# Mutating a minibinder against a Cryobacterium RNA-binding protein

The binder covers one helix of a Cryobacterium RNA-binding protein, together with a neighboring patch of strands and loop. This surface mixes exposed hydrophobic side chains with acidic ones, and the 80-residue minibinder meets it with its second and third helices.

Target sequence: MHAEITTLPPLVFGEPGEFRELMVALVMSGAKTGSSNLRVAYEMTGEALPEAGSRYALVDSGDFRVAVIEVLEVVETTAAEATLELARHESPTLEHWRTVHRDYWETLVPAIRTYLDDPDWQLTDAEPVISKVFRVV

Starting binder: SQEERDEEGAEFVEDLMEAVAEIVANNDMSMEEIYKLLASGAAKVGSYAKKNGVSPEMTEELYKVFGEFYVEILKEAAKR

Folding the sequences together gives this model.
Amino acid sequence: MHAEITTLPPLVFGEPGEFRELMVALVMSGAKTGSSNLRVAYEMTGEALPEAGSRYALVDSGDFRVAVIEVLEVVETTAAEATLELARHESPTLEHWRTVHRDYWETLVPAIRTYLDDPDWQLTDAEPVISKVFRVV
Amino acid sequence: SQEERDEEGAEFVEDLMEAVAEIVANNDMSMEEIYKLLASGAAKVGSYAKKNGVSPEMTEELYKVFGEFYVEILKEAAKR
């Protein structure tokens, strides 16, 4: 285990539970080499945008820091412009990528509306998405 | 011993994967049902490792092996 892992910013996938554990397993196997979120979600939480070369600690549902993750590339896209090549870092198909991410991001809409002070804000496929491509160190 | 706990963890995950593969092979499951079964399996990997004192190094390996298994199950299911 890397000595730095205890001080790295965490990389977490959703709440503790079955989804997070599957995401951890997929990352550890190399089947998942990317993660995506709305730019506005980063802004809303004050989380720094990822940068190439940045490192994170992958965290499981038991709060164990399983591995060090290194960002290789950061891409800005939208659901409408996303390519299969980009989506395959996270999902078997572009359709699956869009469905999973739209479902998750729809749960954020109330918080985004509050953050933007825009009660009529709606998620569209044109919303900016920040994707990081990464590897297990 | 740590070696015994790690070996028991490996055996648990092998048995889990065999059980999951058998369920998928013997049932007419939708892709959604298969995904949920695999997510439940992944949770059992993490939970077992924590509860039974599997080493960090073996825990990494068990997650890796299960993730590879996930990919193989979905590939086989897509051929149907």

Every structure and binding outcome described here is computed rather than measured. Each round makes one mutation in the baseline, the best binder so far.

## Round 1: Glu60Tyr

Q: Binder Glu60, in helix 3, rests against target Val66. What does tyrosine do here?

A: Predicted binding is greatly reduced, and glutamate stays. The tyrosine lies against target Met28 instead, and binder Pro56 loses contact with target Met1. The ring may be too bulky for the helix to sit as before.

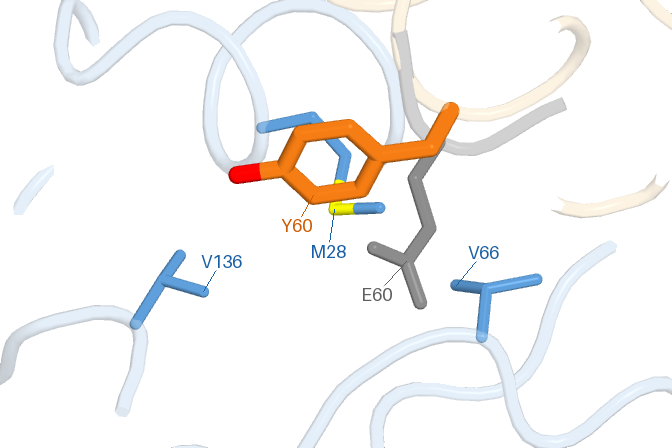
Glu60Tyr near target Met28, Val66 and Val136, with the old side chain gray, the new one orange and target residues blue. Dashes in these pictures mark polar contacts in a single prediction; the text counts only contacts that most of the models share.

## Round 2: Lys50Arg

Q: In helix 2, binder Lys50 touches target Gly62 and hydrogen-bonds to its backbone. How does arginine compare?

A: Predicted affinity is higher, and Lys50Arg joins the baseline. Arginine still touches Gly62 but trades the hydrogen bond for salt bridges with target Glu21 and Asp60. Its broad, positively charged guanidinium group probably spans the two acids better than lysine's amine can.

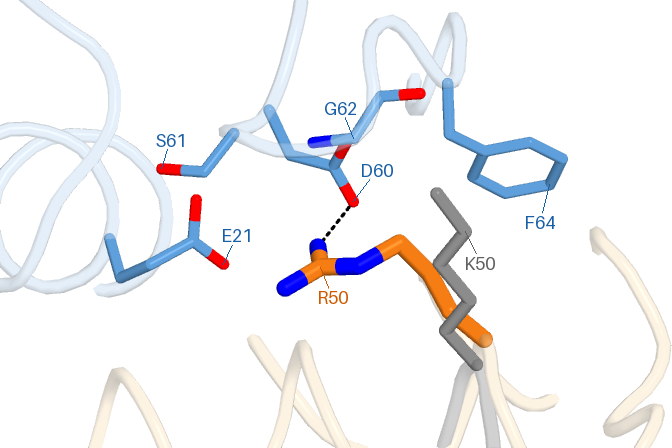
Lys50Arg with target Glu21, Asp60 and Gly62.

## Round 3: Ala42Arg

Q: Binder Ala42, in helix 2, sits against target Glu21 and Leu22. What if it becomes arginine?

A: The result is a large predicted loss, so alanine remains. The variant cannot be placed reliably on the target. Arginine likely has no room here, even with an acid nearby.

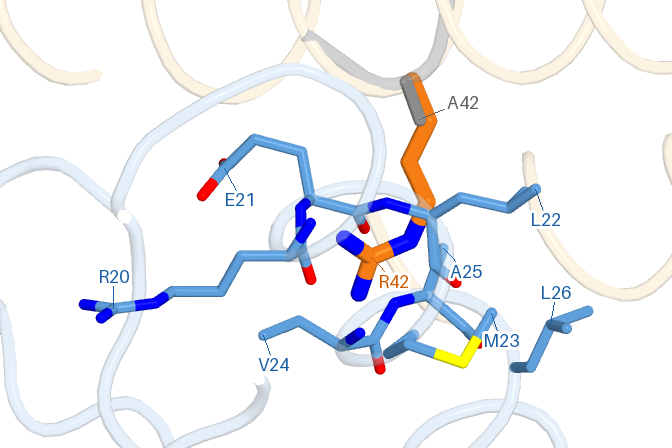
Ala42Arg laid onto the earlier design's pose, beside target Glu21, Leu22 and Ala25.

## Round 4: Ser40Lys

Q: Binder Ser40, in helix 2, only grazes target Glu18. What comes of a lysine?

A: Predicted binding is essentially unchanged, and serine stays. Lysine lies along Glu18 and forms a salt bridge with it. Water may compete for these charges, leaving the pair little net value.

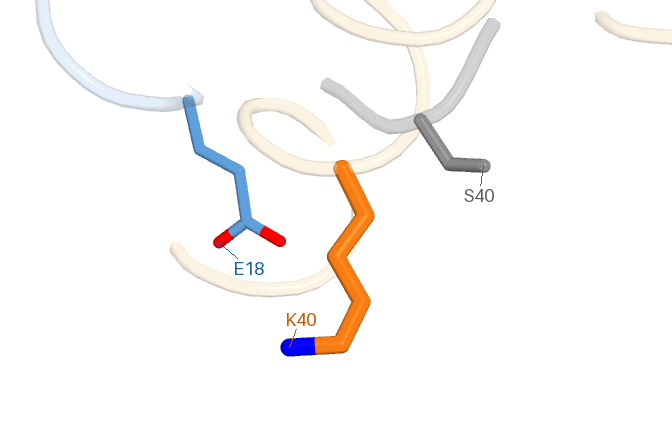
Ser40Lys beside target Glu18.

## Round 5: Lys64Ile

Q: Binder Lys64, in helix 3, leans on target Met28. How does isoleucine fare?

A: It is computed to be unfavorable and is dropped. Isoleucine still meets Met28, but binder Thr59 loses contact with target Phe64. A stiff, branched side chain may shift the helix where flexible lysine adapts.

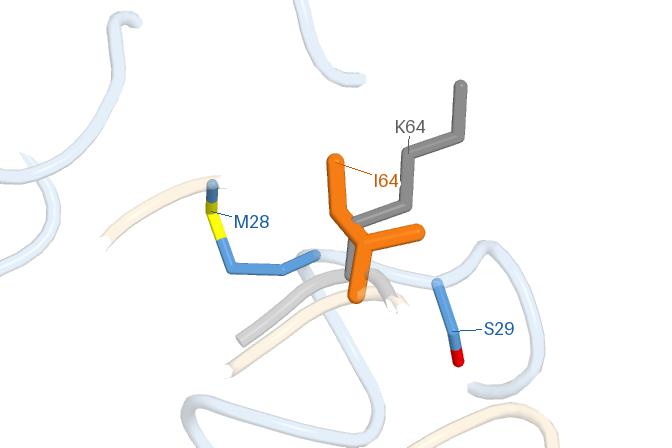
Lys64Ile with target Met28 and Ser29.

## Round 6: Arg50Thr

Q: Binder Arg50 pairs with target Glu21 and Asp60 and touches Gly62. What happens with threonine?

A: Predicted affinity is much lower, and arginine is retained. Short and uncharged, threonine makes no lasting contact with the target, suggesting that this position needs reach and positive charge.

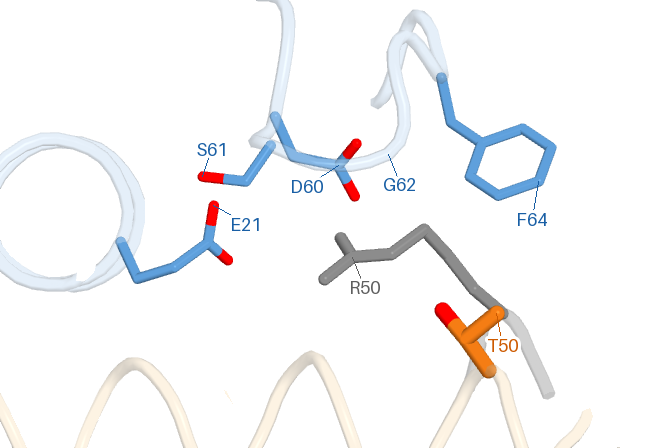
Arg50Thr with target Glu21, Asp60 and Gly62.

## Round 7: Glu60Ala

Q: In the current baseline, binder Glu60 contacts target Met28 and Val66. What does alanine do here?

A: Predicted binding is improved, and Glu60Ala is carried forward alongside Lys50Arg. Alanine hardly reaches either residue. It may relieve crowding or remove an unwelcome negative charge near an acidic surface, and it also suits helices well.

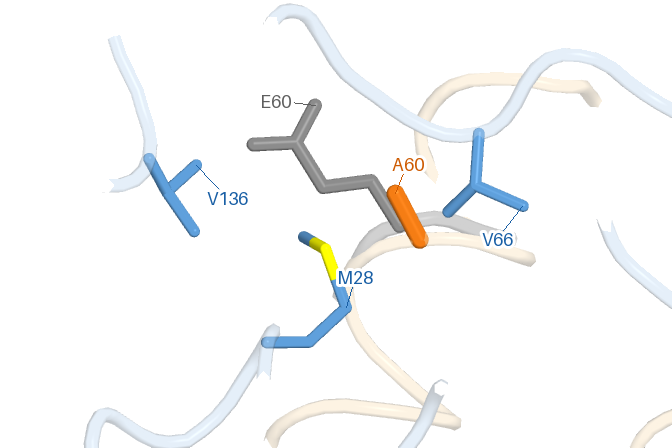
Glu60Ala near target Met28, Val66 and Val136.

## Round 8: Gly67Leu

Q: Binder Gly67, in helix 3, brushes target Ala25, Leu26 and Ser29. What follows from placing leucine there?

A: The mutation is computed to be strongly unfavorable, so glycine stays. No dependable bound arrangement emerges. The binder and target helices probably approach too closely here to admit leucine.

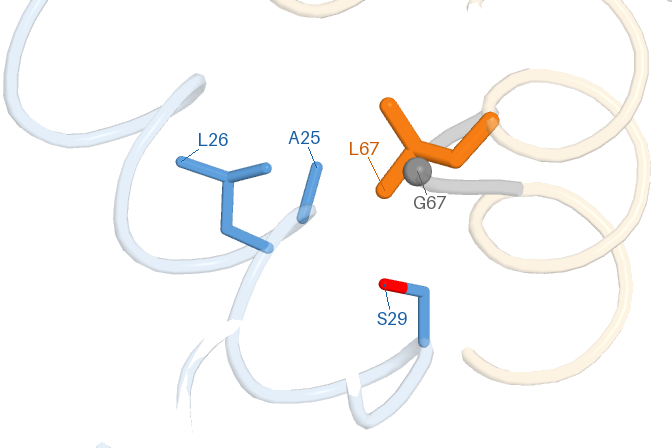
Gly67Leu facing target Ala25, Leu26 and Ser29.

## Round 9: Val65Ala

Q: Binder Val65, in helix 3, has no consistent contact with the target. How does alanine compare?

A: Predicted affinity is about the same, and valine remains. Alanine does not engage the target either, as expected for a position outside the interface.

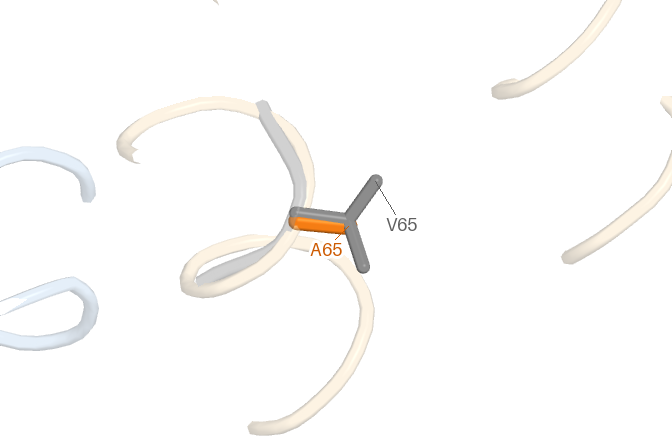
Val65Ala, with no target residue close enough to draw.

## Round 10: Gly46Tyr

Q: Binder Gly46, in helix 2, lightly touches target Glu21. What is the effect of tyrosine?

A: Predicted binding is reduced, and the baseline keeps glycine. Tyrosine contacts target Glu21, Asp60, Ser61 and Gly62, hydrogen-bonding to the Gly62 backbone. However, binder Arg50 loses its Glu21 salt bridge and its Gly62 contact, and binder Ala43 parts from Glu21. The ring seems to displace interactions worth more than its own.

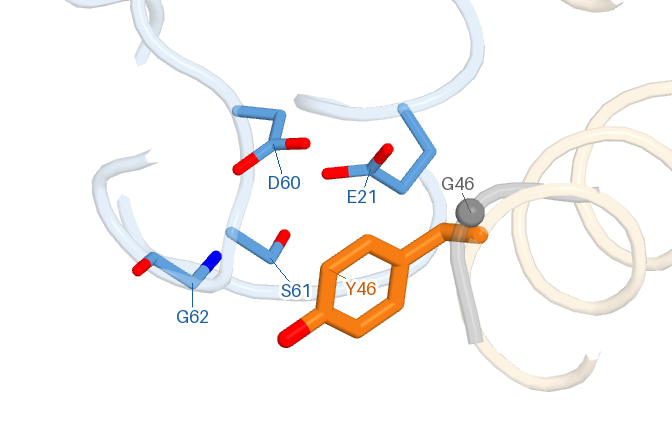
Gly46Tyr among target Glu21, Asp60, Ser61 and Gly62.

## Round 11: Thr59Leu

Q: Binder Thr59, in helix 3, lies against target Phe64. What if it becomes leucine?

A: There is no clear predicted gain or loss, so threonine stays. Leucine meets the same ring, and its greater hydrophobicity apparently adds little.

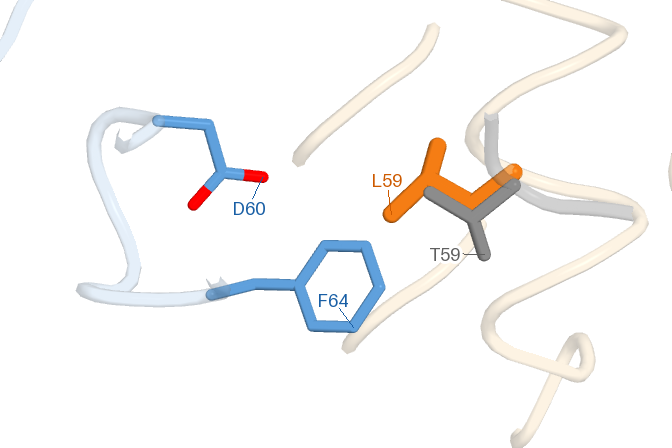
Thr59Leu near target Asp60 and Phe64.

## Round 12: Tyr70Ala

Q: Binder Tyr70, in helix 3, covers target Leu22 and Leu26. How does alanine fare?

A: Predicted binding is roughly unchanged, and tyrosine is kept. Alanine scarcely reaches the leucines. Binder Leu38 now settles against target Leu22, while binder Arg50 loses its salt bridge with target Glu21. Leu38 may compensate, but the contacts do not fully explain the result.

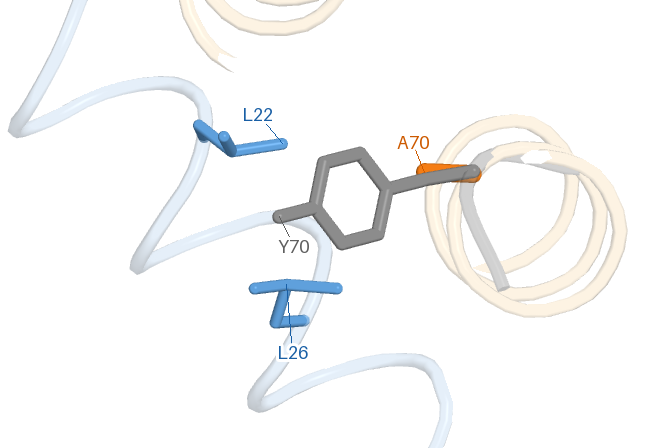
Tyr70Ala with target Leu22 and Leu26.

## Round 13: Tyr70Phe

Q: What happens when binder Tyr70, lying over target Leu22 and Leu26, becomes phenylalanine?

A: The mutation is computed to be about neutral and is not adopted. Phenylalanine covers both leucines too, so the hydroxyl appears dispensable.

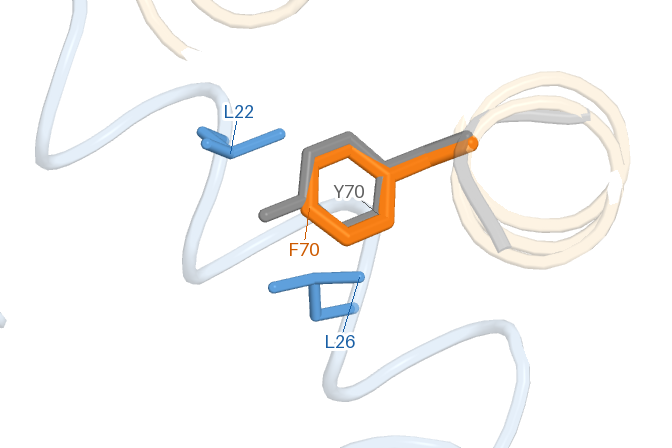
Tyr70Phe with target Leu22 and Leu26.

## Round 14: Ala39Tyr

Q: Binder Ala39, in helix 2, touches target Glu18 and Leu22. What comes of a tyrosine?

A: Predicted affinity holds about level, and alanine stays. Tyrosine keeps both contacts, adds target Phe19 and hydrogen-bonds to target His96. Meanwhile, binder Tyr35 leaves target Leu22 and binder Ala43 leaves target Glu21, so the changes may cancel.

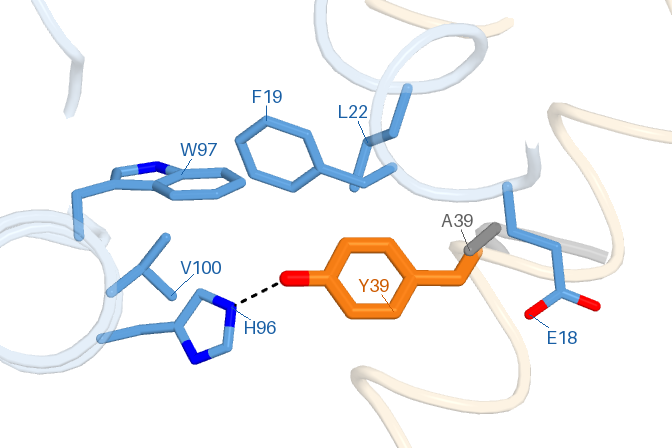
Ala39Tyr near target Glu18, Phe19, Leu22 and His96.

## Round 15: Ala60Leu

Q: Binder Ala60 just skims target Met28 and Val66. How does leucine compare?

A: It brings a large predicted loss, and alanine remains. Leucine presses on Met28, as tyrosine did. Both results suggest that bulky hydrophobic groups here hinder the seating of helix 3.

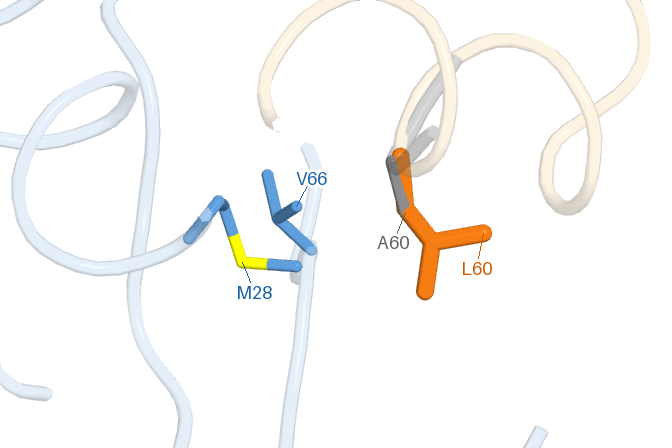
Ala60Leu beside target Met28 and Val66.

## Round 16: Leu38Tyr

Q: Binder Leu38, in helix 2, makes only glancing contact with target Leu22. What does tyrosine do?

A: Predicted binding is about the same, so leucine is kept. Tyrosine's contact is just as faint, which suggests a peripheral position.

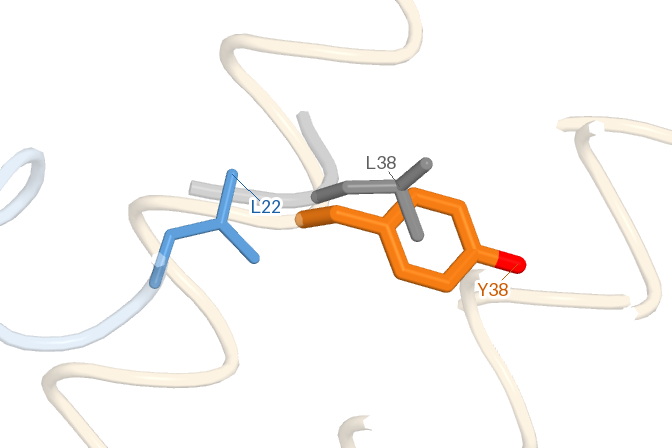
Leu38Tyr near target Leu22.

## Round 17: Ala43Ser

Q: Binder Ala43, in helix 2, rests on target Glu18 and Glu21. What is the effect of serine?

A: Predicted affinity hardly moves, and alanine stays. Serine touches the same two residues, probably because it is small enough to fit the same space.

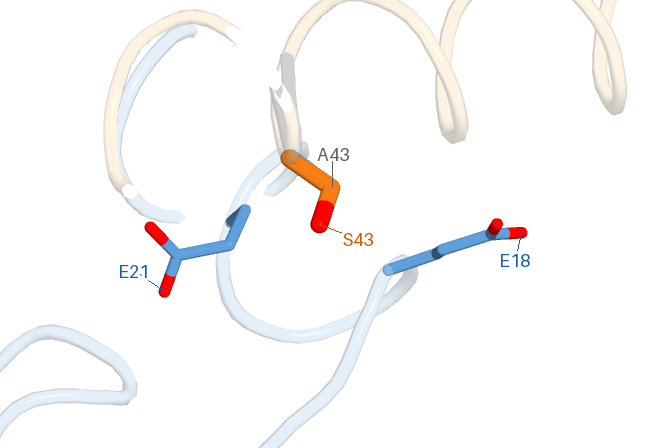
Ala43Ser with target Glu18 and Glu21.

## Round 18: Ala39Ile

Q: How does isoleucine fare in place of binder Ala39, which sits against target Glu18 and Leu22?

A: It is computed to be roughly neutral and is not carried forward. Isoleucine retains both contacts, while binder Ala43 loses target Glu21. As with tyrosine, the position seems to accept bulk without profiting from it.

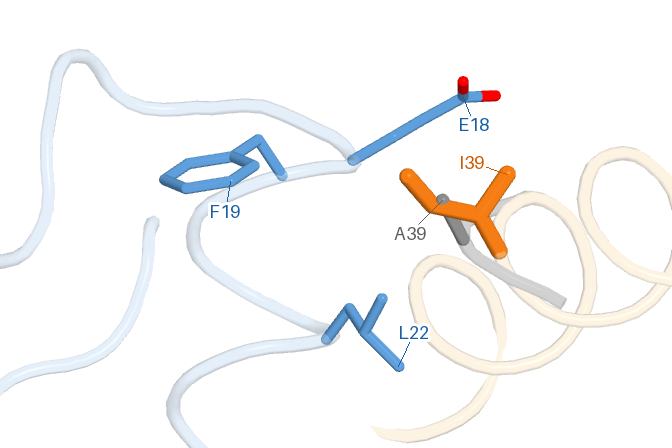
Ala39Ile near target Glu18, Phe19 and Leu22.

## The best design

The best design of the series carries Lys50Arg and Glu60Ala. Its predicted binding is greatly improved over the start, and its interface is modelled with confidence.

Final binder: SQEERDEEGAEFVEDLMEAVAEIVANNDMSMEEIYKLLASGAAKVGSYARKNGVSPEMTAELYKVFGEFYVEILKEAAKR

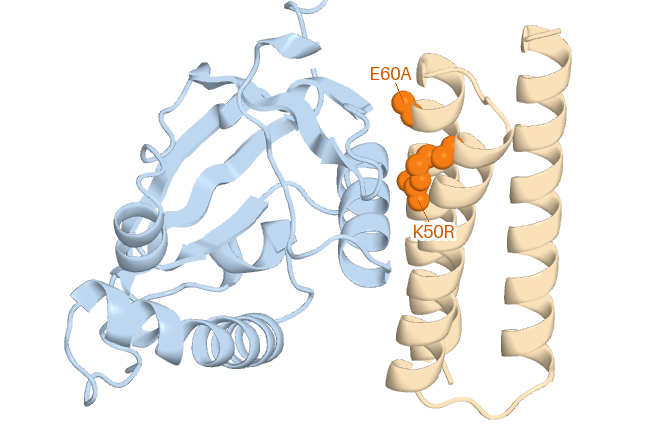
The final complex, with the target pale blue, the binder pale orange and the side chains from Lys50Arg and Glu60Ala as orange spheres.

## What this target wants from a binder

The predictions favor a long, positive side chain at binder position 50, where arginine bridges target Glu21 and Asp60. Binder Tyr63 hydrogen-bonds to the same acids and lies against target Val24, Ala25, Met28 and Val66. It looks central, although no mutation tests it. Binder Tyr35 and Tyr70 cover the target helix's exposed leucines, and binder Pro56 and Thr59 meet target Phe64. At binder position 64, lysine is preferred to isoleucine against target Met28.

Small residues are favored where the fit appears close: alanine at binder positions 42 and 60, and glycine at 46 and 67. Binder positions 38, 39, 40, 43, 59, 65 and 70 tolerate the mutations tried, without predicted gain.

The models argue against adding bulk at binder positions 42, 46, 60 and 67, against a short, neutral residue at 50, and against assuming that an extra contact is an improvement.